The binder covers a helical face of an anti-sigma factor antagonist from Caldicellulosiruptor, where a patch of nonpolar side chains lies among charged ones. All structures and binding effects described here come from a structure prediction model, so they are presumably sensible estimates, but none was measured.

Target sequence: MDFEAIIMEGTLILKIKGELDQYNADRYRLRFDMKIVSPEVQKVVIDISELSFMDSSGVGFLVGRFRTAKAFAKELVLVCNSNYINKLLSTCGIEKLIKKYTTIEEALS

Starting minibinder, 65 residues: HPLTRAFLRENLAIAQRFFAAIEKGYAKASAGDATPENIERRGYLREALRDTREKIEELERKLAQ

Predicted complex (target, then binder):
């Protein structure tokens, strides 16, 4: 798993690539949380469009990051244009909890 | 390839900084009004303190080996 982080005008954009499984969820949980709670961040966009694989541990990772952001009074949304990943998210009901957009541009508007 | 000591030290430093951030967030949520939202925040932050403390202890044990 690999990721890129950019902060623009109080918005943290996290783009995730590769596989989001138990191993990577455990490995990256604290690193993501530290970026989310940074004082200069008020909104978080997690772009999962380039994930090749995600399982239930990956869903738990996303829910956990949402709960961290909410606890610090910050907004967190998802971006995904992958039909494969979007089907997994819909099956898990994550869209009921976390707002999801197709593009980063839409998430920033 | 198991974790190197440098990697373990980096993860420990991250966990310690996150613990301090949670402490500040918990203090702020505890000083605020007892709204349902703040009560939920306090509960989550208390759980996060416990979980992060356990992670710090785990990393410290690995570094002591």
């Amino acid at each position: 798993m690999d990721f890129e982080a950019i902060i623009m005008e109080g918005t943290l954009i996290l783009k995730i690539k590769g596989e989001l499984d138990q191993y990577n969820a455990d490995r990256y949980r604290l690193r993501f949380d530290m970026k989310i709670v940074s004082p200069e961040v008020q909104k978080v966009v997690i772009d999962i469009s380039e994930l090749s694989f995600m399982d239930s541990s990956g869903v738990g990772f996303l829910v956990g990051r949402f709960r961290t952001a909410k606890a610090f009074a910050k907004e967190l949304v998802l971006v995904c244009n992958s039909n494969y990943i979007n089907k997994l998210l819909s099956t898990c009901g994550i869209e009921k909890l976390i707002k999801k957009y197709t593009t980063i541009e839409e998430a920033l508007s | 390839h198991p974790l190197t000591r440098a990697f373990l030290r980096e993860n420990l430093a991250i966990a310690q900084r996150f613990f301090a951030a949670i402490e500040k967030g918990y203090a702020k949520a505890s000083a605020g009004d007892a709204t349902p939202e703040n009560i939920e925040r306090r509960g989550y932050l208390r759980e996060a303190l416990r979980d992060t403390r356990e992670k710090i202890e785990e990393l410290e044990r690995k570094l002591a080996q």

On the binder's first helix, Ile14 rested against target Leu30 and Arg31, Arg17 against Met34, and Phe18 among Leu30, Asp33, Met34, Val37 and Thr68. From its second helix, Arg41, Tyr44 and Leu45 covered the target stretch from Arg67 to Phe72. This design was the first running best.

## Candidate 1

Phe7→Met + Arg17→Met left predicted affinity about the same, and the starting design stayed. Binder Met7 lay against target Arg27, which the phenylalanine had only grazed, and Met17 took over the arginine's contact with target Met34. That contact apparently did not need a positive charge.

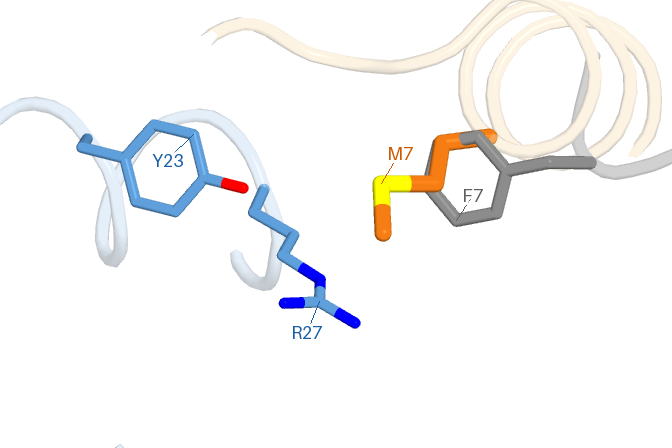
Phe7→Met is shown near target Tyr23 and Arg27, with the old side chain gray, the new one orange and target residues blue. Here and below, any dashes link polar atoms that lie close in one sampled model; only those that persist from model to model count as bonds in the text.

## Candidate 2

Glu40→Tyr + Arg41→Glu was computed to be unfavorable and was dropped. Binder Arg41 had hydrogen-bonded to the backbone of target Lys70 and leaned on Ala71, while Glu40 had brushed Lys70. Glutamate cannot donate such a bond, but the candidate could not be placed reliably, so its contacts are unknown.

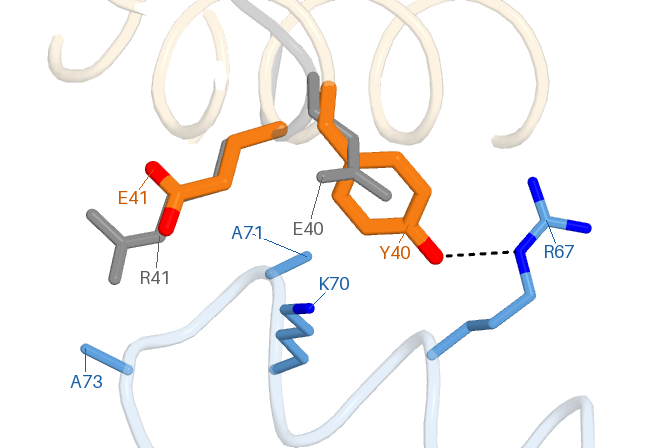
Glu40→Tyr + Arg41→Glu is shown with target Arg67, Lys70, Ala71 and Ala73.

## Candidate 3

Phe18→Asn + Gly25→Ile + Arg41→Phe gave a poorer predicted binder than the start. Its position on the target was uncertain. Losing the broad packing of binder Phe18 or the hydrogen bond of Arg41 could explain the result, as could added bulk where Gly25 had skimmed target Phe72.

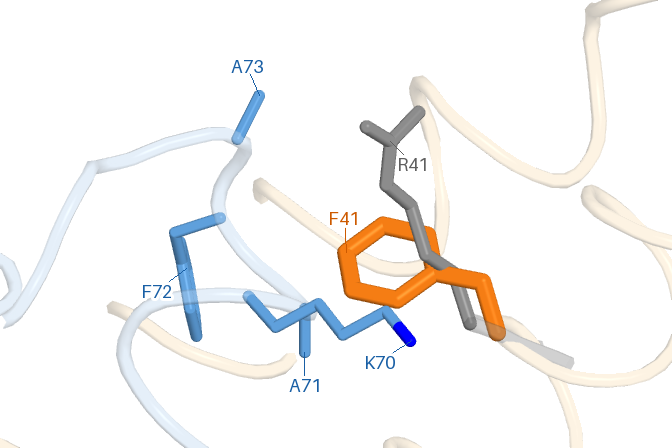
Arg41→Phe, laid onto the earlier design's pose, is shown with target Lys70, Ala71, Phe72 and Ala73.

## Candidate 4

Phe7→Glu + Tyr44→Asp was expected to enhance affinity greatly, and it became the running best. Where binder Phe7 had hardly reached target Arg27, Glu7 formed a salt bridge with it, hydrogen-bonded to Tyr23 and packed against both. Binder Asp44 gave up the tyrosine's contacts with target Arg67 and Thr68, kept Ala71 and paired with Lys70.

Elsewhere, binder Leu3 settled against target Tyr23 and Arg27, and binder Ile22 against Phe72, while Phe18 lost target Leu30. Matching acids to basic target residues plausibly helped, though neither mutation was tested alone.

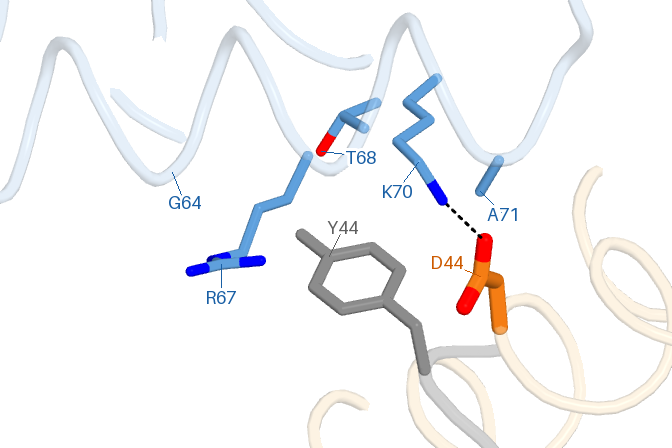
Tyr44→Asp is shown with target Arg67, Thr68, Lys70 and Ala71.

## Candidate 5

With Asn11→Asp + Asp44→Tyr + Leu45→Phe, predicted affinity rose, and all three were carried forward. Binder position 11 exchanged a hydrogen bond to the backbone of target Asp26 for a salt bridge with Arg27. The restored Tyr44 lost the bridge to target Lys70 but again lay along Arg67, Thr68 and Ala71, hydrogen-bonding to Thr68. Binder Phe45 covered target Ala71 and Phe72, as leucine had.

Binder Phe18 regained target Leu30, while Glu7 and Leu3 lost contacts around target Tyr23 and Arg27. Asp11 may therefore have taken over the charge pairing from Glu7, but the gain cannot be assigned to one mutation.

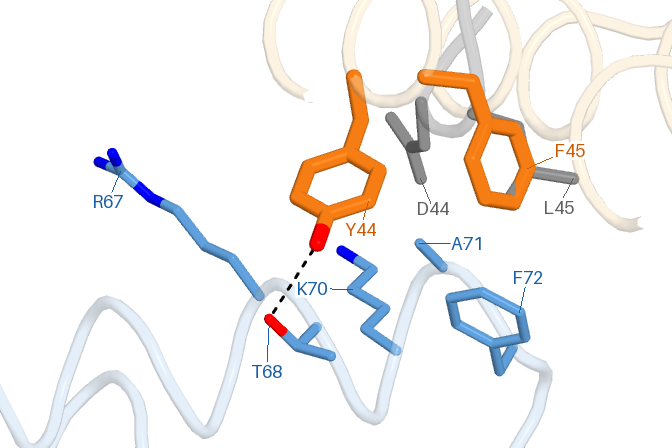
Asp44→Tyr + Leu45→Phe is shown with target Arg67, Thr68, Lys70, Ala71 and Phe72.

## Candidate 6

His1→Tyr + Asp11→Trp was expected to be a much weaker binder than candidate 5. Binder position 1 still touched target Tyr23, whereas Trp11 lay on target Asp26 and Arg27 without a salt bridge. The likelier cause was thus the exchange of an acid for a bulky ring on a charged surface.

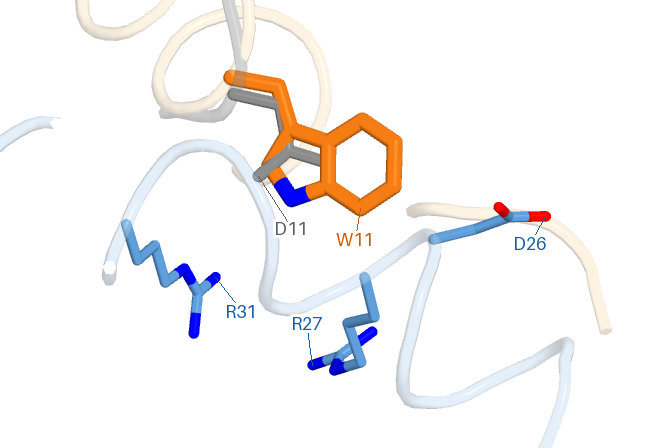
Asp11→Trp is shown with target Asp26, Arg27 and Arg31.

## Candidate 7

Ser30→Leu was computed to be neutral and was not kept. Neither side chain at this binder position made lasting contact with the target, so the extra nonpolar surface presumably had nothing to bury against.

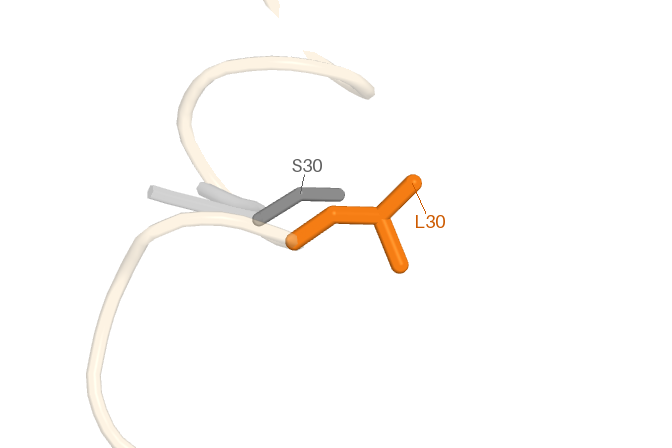
Ser30→Leu is shown on the binder, with no target residue near enough to draw.

## Candidate 8

Arg17→Pro + Phe18→Ser was expected to reduce affinity. Binder Pro17 scarcely reached target Met34, and Ser18 retained only Met34 from the patch that the phenylalanine had covered. A small polar residue probably left that patch underfilled, and proline may also have disturbed the first helix.

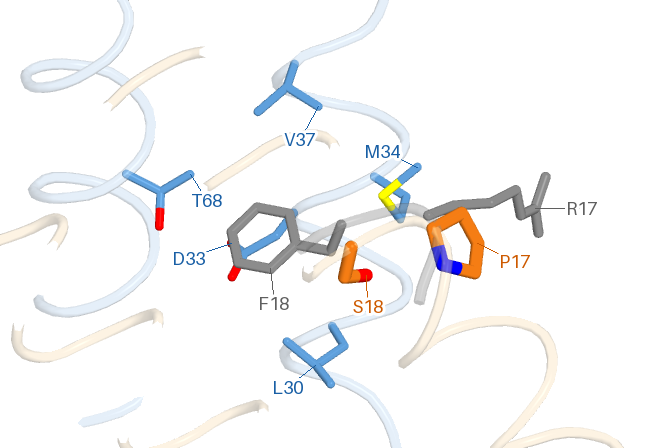
Arg17→Pro + Phe18→Ser is shown with target Leu30, Asp33, Met34, Val37 and Thr68.

## Candidate 9

Asp11→Glu + Ala15→Gly + Phe18→Tyr made no clear difference to predicted affinity, leaving candidate 5 the running best. Binder Glu11 paired with target Arg31 as well as Arg27, and Tyr18 lost target Thr68 but hydrogen-bonded to Asp33. Binder position 15 remained marginal, and Arg17 slipped off target Met34. The gains and losses may have cancelled.

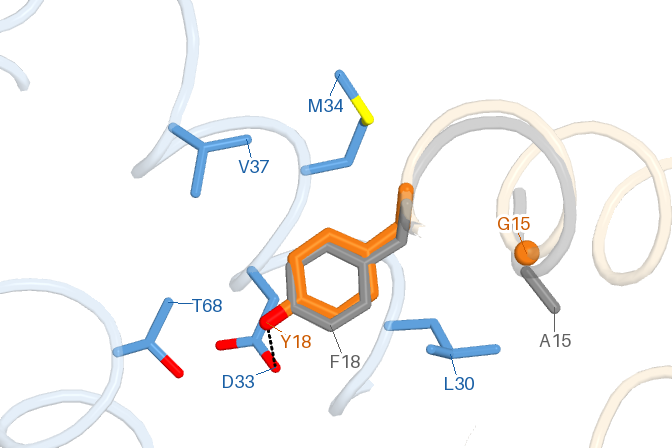
Ala15→Gly + Phe18→Tyr is shown with target Leu30, Asp33, Met34, Val37 and Thr68.

## Candidate 10

With Arg41→Pro alone, predicted affinity fell. In the running best, binder Arg41 rested on target Ala71 and hydrogen-bonded to its backbone, whereas proline made no stable contact. Both the lost interaction and strain in the second helix are plausible causes.

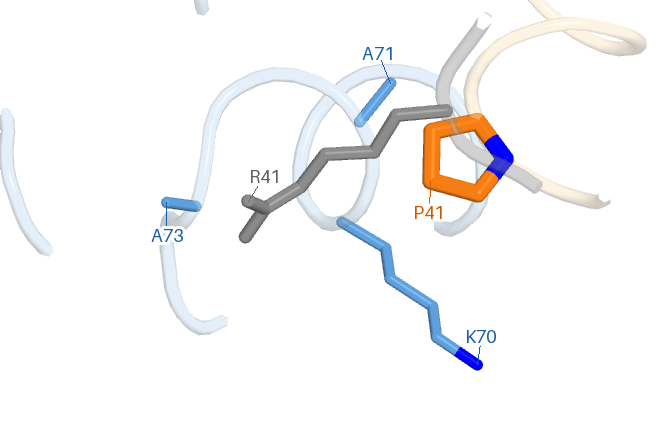
Arg41→Pro is shown with target Lys70, Ala71 and Ala73.

## Candidate 11

Glu7→Gln left predicted affinity essentially unchanged and was not adopted. By this stage binder Glu7 only grazed target Arg27, and glutamine did the same. The charge here seemed dispensable once binder Asp11 was paired with that arginine.

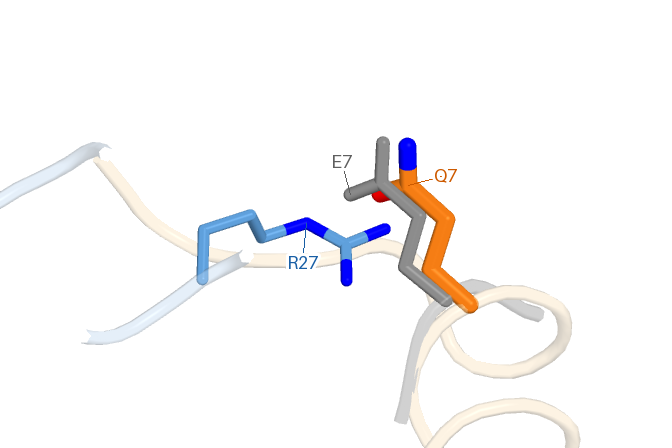
Glu7→Gln is shown with target Arg27.

## Candidate 12

Arg17→Thr + Phe18→Met was expected to bind about as well as the running best, which stayed. Binder Thr17 maintained contact with target Met34, and Met18 covered target Leu30, Asp33, Met34 and Val37, missing only Thr68. A long, flexible nonpolar chain could apparently stand in for the ring.

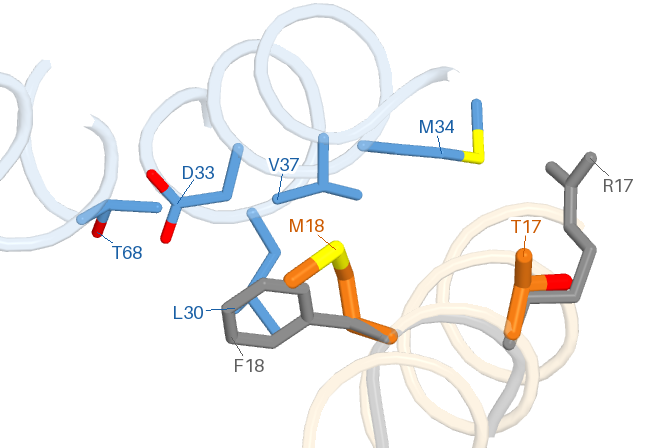
Arg17→Thr + Phe18→Met is shown with target Leu30, Asp33, Met34, Val37 and Thr68.

## Candidate 13

His1→Tyr + Ile14→Tyr + Arg41→Leu was computed to be strongly unfavorable. Binder Tyr1 drew back from target Tyr23, Tyr14 kept target Arg31 and Met34 but lost Leu30, and Leu41 touched target Ala71 without the backbone hydrogen bond. Each site gave something up, so none can be singled out.

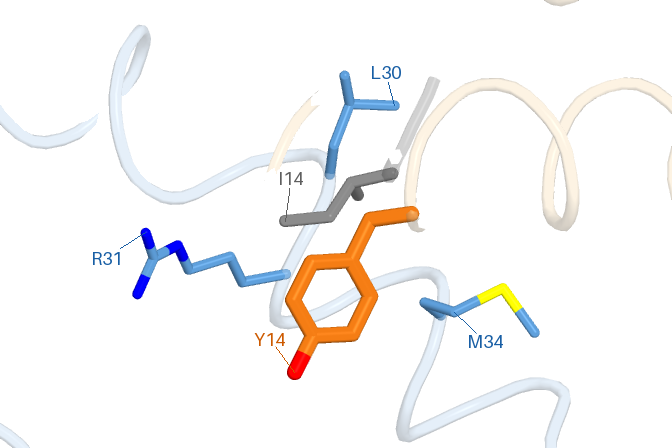
Ile14→Tyr is shown with target Leu30, Arg31 and Met34.

## Candidate 14

Phe18→Tyr + Glu40→Arg + Arg41→Lys was a poorer predicted binder. Binder Tyr18 again hydrogen-bonded to target Asp33, but Arg40 found no steady partner and Lys41 lost the backbone bond, merely brushing target Lys70 and Ala71. Binder Tyr44 also lost its packing against target Thr68, although Lys55 gained a salt bridge with target Asp26. Since Tyr18 was tolerated in candidate 9, the second-helix mutations are the likelier cause.

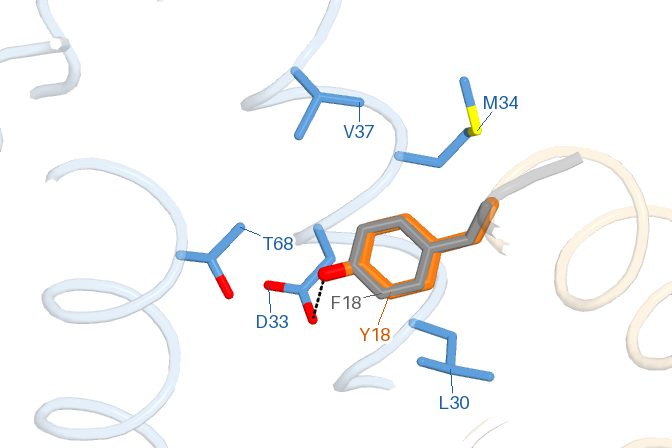
Phe18→Tyr is shown with target Leu30, Asp33, Met34, Val37 and Thr68.

## Candidate 15

After His1→Trp + Glu10→Trp + Arg41→Gln, predicted affinity fell sharply. Binder Trp1 made a backbone hydrogen bond with target Tyr23, but Trp10 could not replace the salt bridge to target Arg31, and Gln41 lost the hydrogen bond to target Ala71. Removing polar anchors from both helices at once may explain the size of the drop.

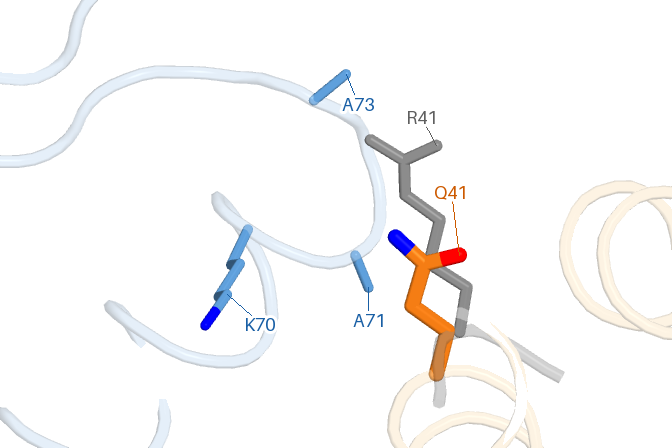
Arg41→Gln is shown with target Lys70, Ala71 and Ala73.

## Candidate 16

Ile14→Leu + Asp51→Glu had little computed effect, and candidate 5 remained the running best. Binder Leu14 held target Arg31 and Met34 but lost Leu30, while binder position 51 stayed out of contact. Tyr14 had lost the same contact in candidate 13, so that loss alone probably did not explain the earlier result.

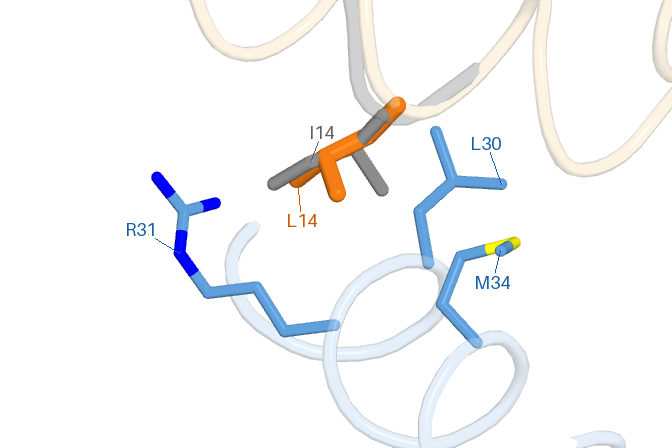
Ile14→Leu is shown with target Leu30, Arg31 and Met34.

## Candidate 17

Ala21→Ile was expected to enhance affinity and became the running best. Binder Ala21 had scarcely reached target Val37 and Phe72, whereas isoleucine packed against both and against Met34. The larger branched side chain probably filled spare room over the nonpolar patch, and here the gain belongs to a single mutation.

The surroundings adjusted too. Binder Ile22 met target Phe72, Lys55 paired with target Asp26, and His1 made a backbone hydrogen bond with target Tyr23. Binder Phe18 and Phe45 lost target Thr68 and Ala71, respectively.

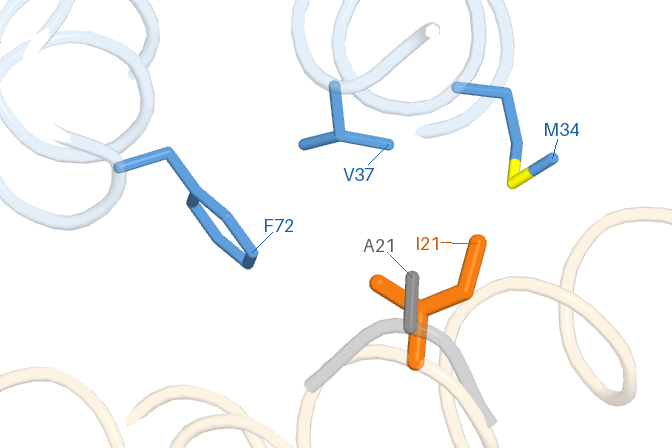
Ala21→Ile is shown with target Met34, Val37 and Phe72.

## Candidate 18

Asp11→Tyr + Ile14→Tyr + Thr52→Tyr was expected to be a weaker binder than candidate 17. The new tyrosines all gathered on target Leu30. Binder position 11 lost its salt bridges, by now to target Arg27 and Arg31, and position 14 left Arg31 and Met34. The bridges from binder Glu10 and Lys55 also disappeared. Aromatic packing seemed a poor exchange for this charge network.

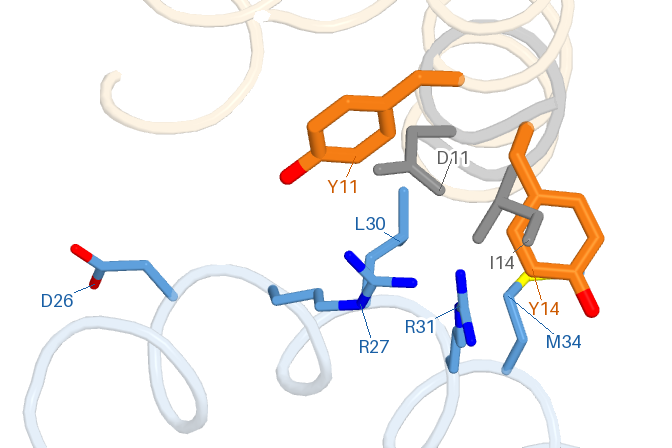
Asp11→Tyr + Ile14→Tyr is shown with target Asp26, Arg27, Leu30, Arg31 and Met34.

## Candidate 19

Phe18→Leu + Phe45→Val was expected to reduce affinity substantially. Binder Leu18 no longer reached target Leu30, and Val45 touched target Ala71 instead of Phe72. Despite some new packing elsewhere, binder Glu40 lost its salt bridge to target Lys70, and Tyr44 its hydrogen bond to target Thr68. Shrinking both side chains probably loosened the center of the interface.

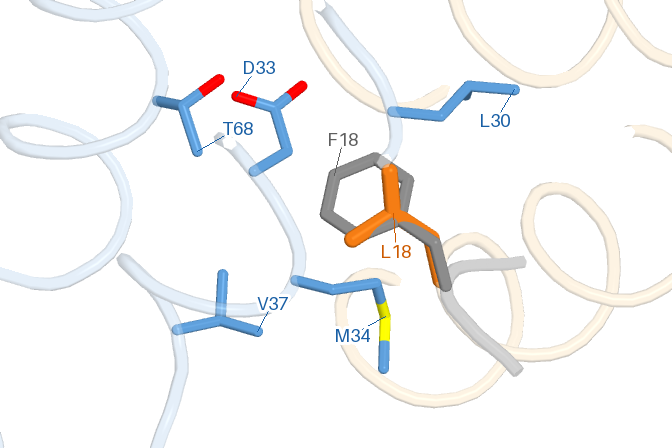
Phe18→Leu is shown with target Leu30, Asp33, Met34, Val37 and Thr68.

## What the predictions favor

Candidate 17 was the best design overall and a far better predicted binder than the start. It carried Phe7→Glu + Asn11→Asp + Ala21→Ile + Leu45→Phe, with position 44 back at tyrosine.

Final sequence: HPLTRAELREDLAIAQRFFAIIEKGYAKASAGDATPENIERRGYFREALRDTREKIEELERKLAQ

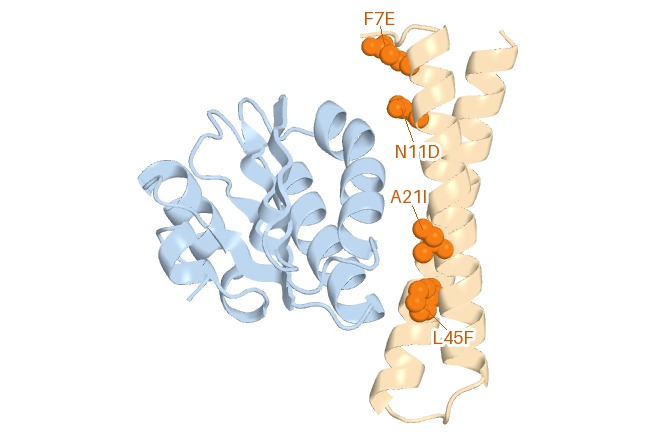
The final complex is shown with the target pale blue, the binder pale orange and the side chains that differ from the start as orange spheres.

The predictions favor a binder that fills the nonpolar patch of target Leu30, Met34, Val37 and Phe72. Binder Ile14, Phe18, Ile21, Ile22 and Phe45 did this, with the cleanest evidence for isoleucine at 21. Within combined mutations, leucine was tolerated at 14 and tyrosine or methionine at 18.

Around that patch, they favor complementary polar groups. Acids at binder positions 10 and 11 suited target Arg31 and Arg27, and binder Glu40, Glu47 and Lys55 paired with target Lys70, Arg67 and Asp26, respectively, though those pairs were not tested alone. Binder Tyr44 covered target Arg67, Thr68 and Ala71, but aspartate there also appeared in an improved candidate. Arginine is favored at binder position 41, where it bonded to the target backbone: every candidate that replaced it lost predicted affinity, although only proline was tried by itself.

Mostly on the evidence of combined mutations, the predictions argue against aromatic rings at binder positions 10, 11 and 14, shorter side chains at 18 and 45, and proline within either contacting helix.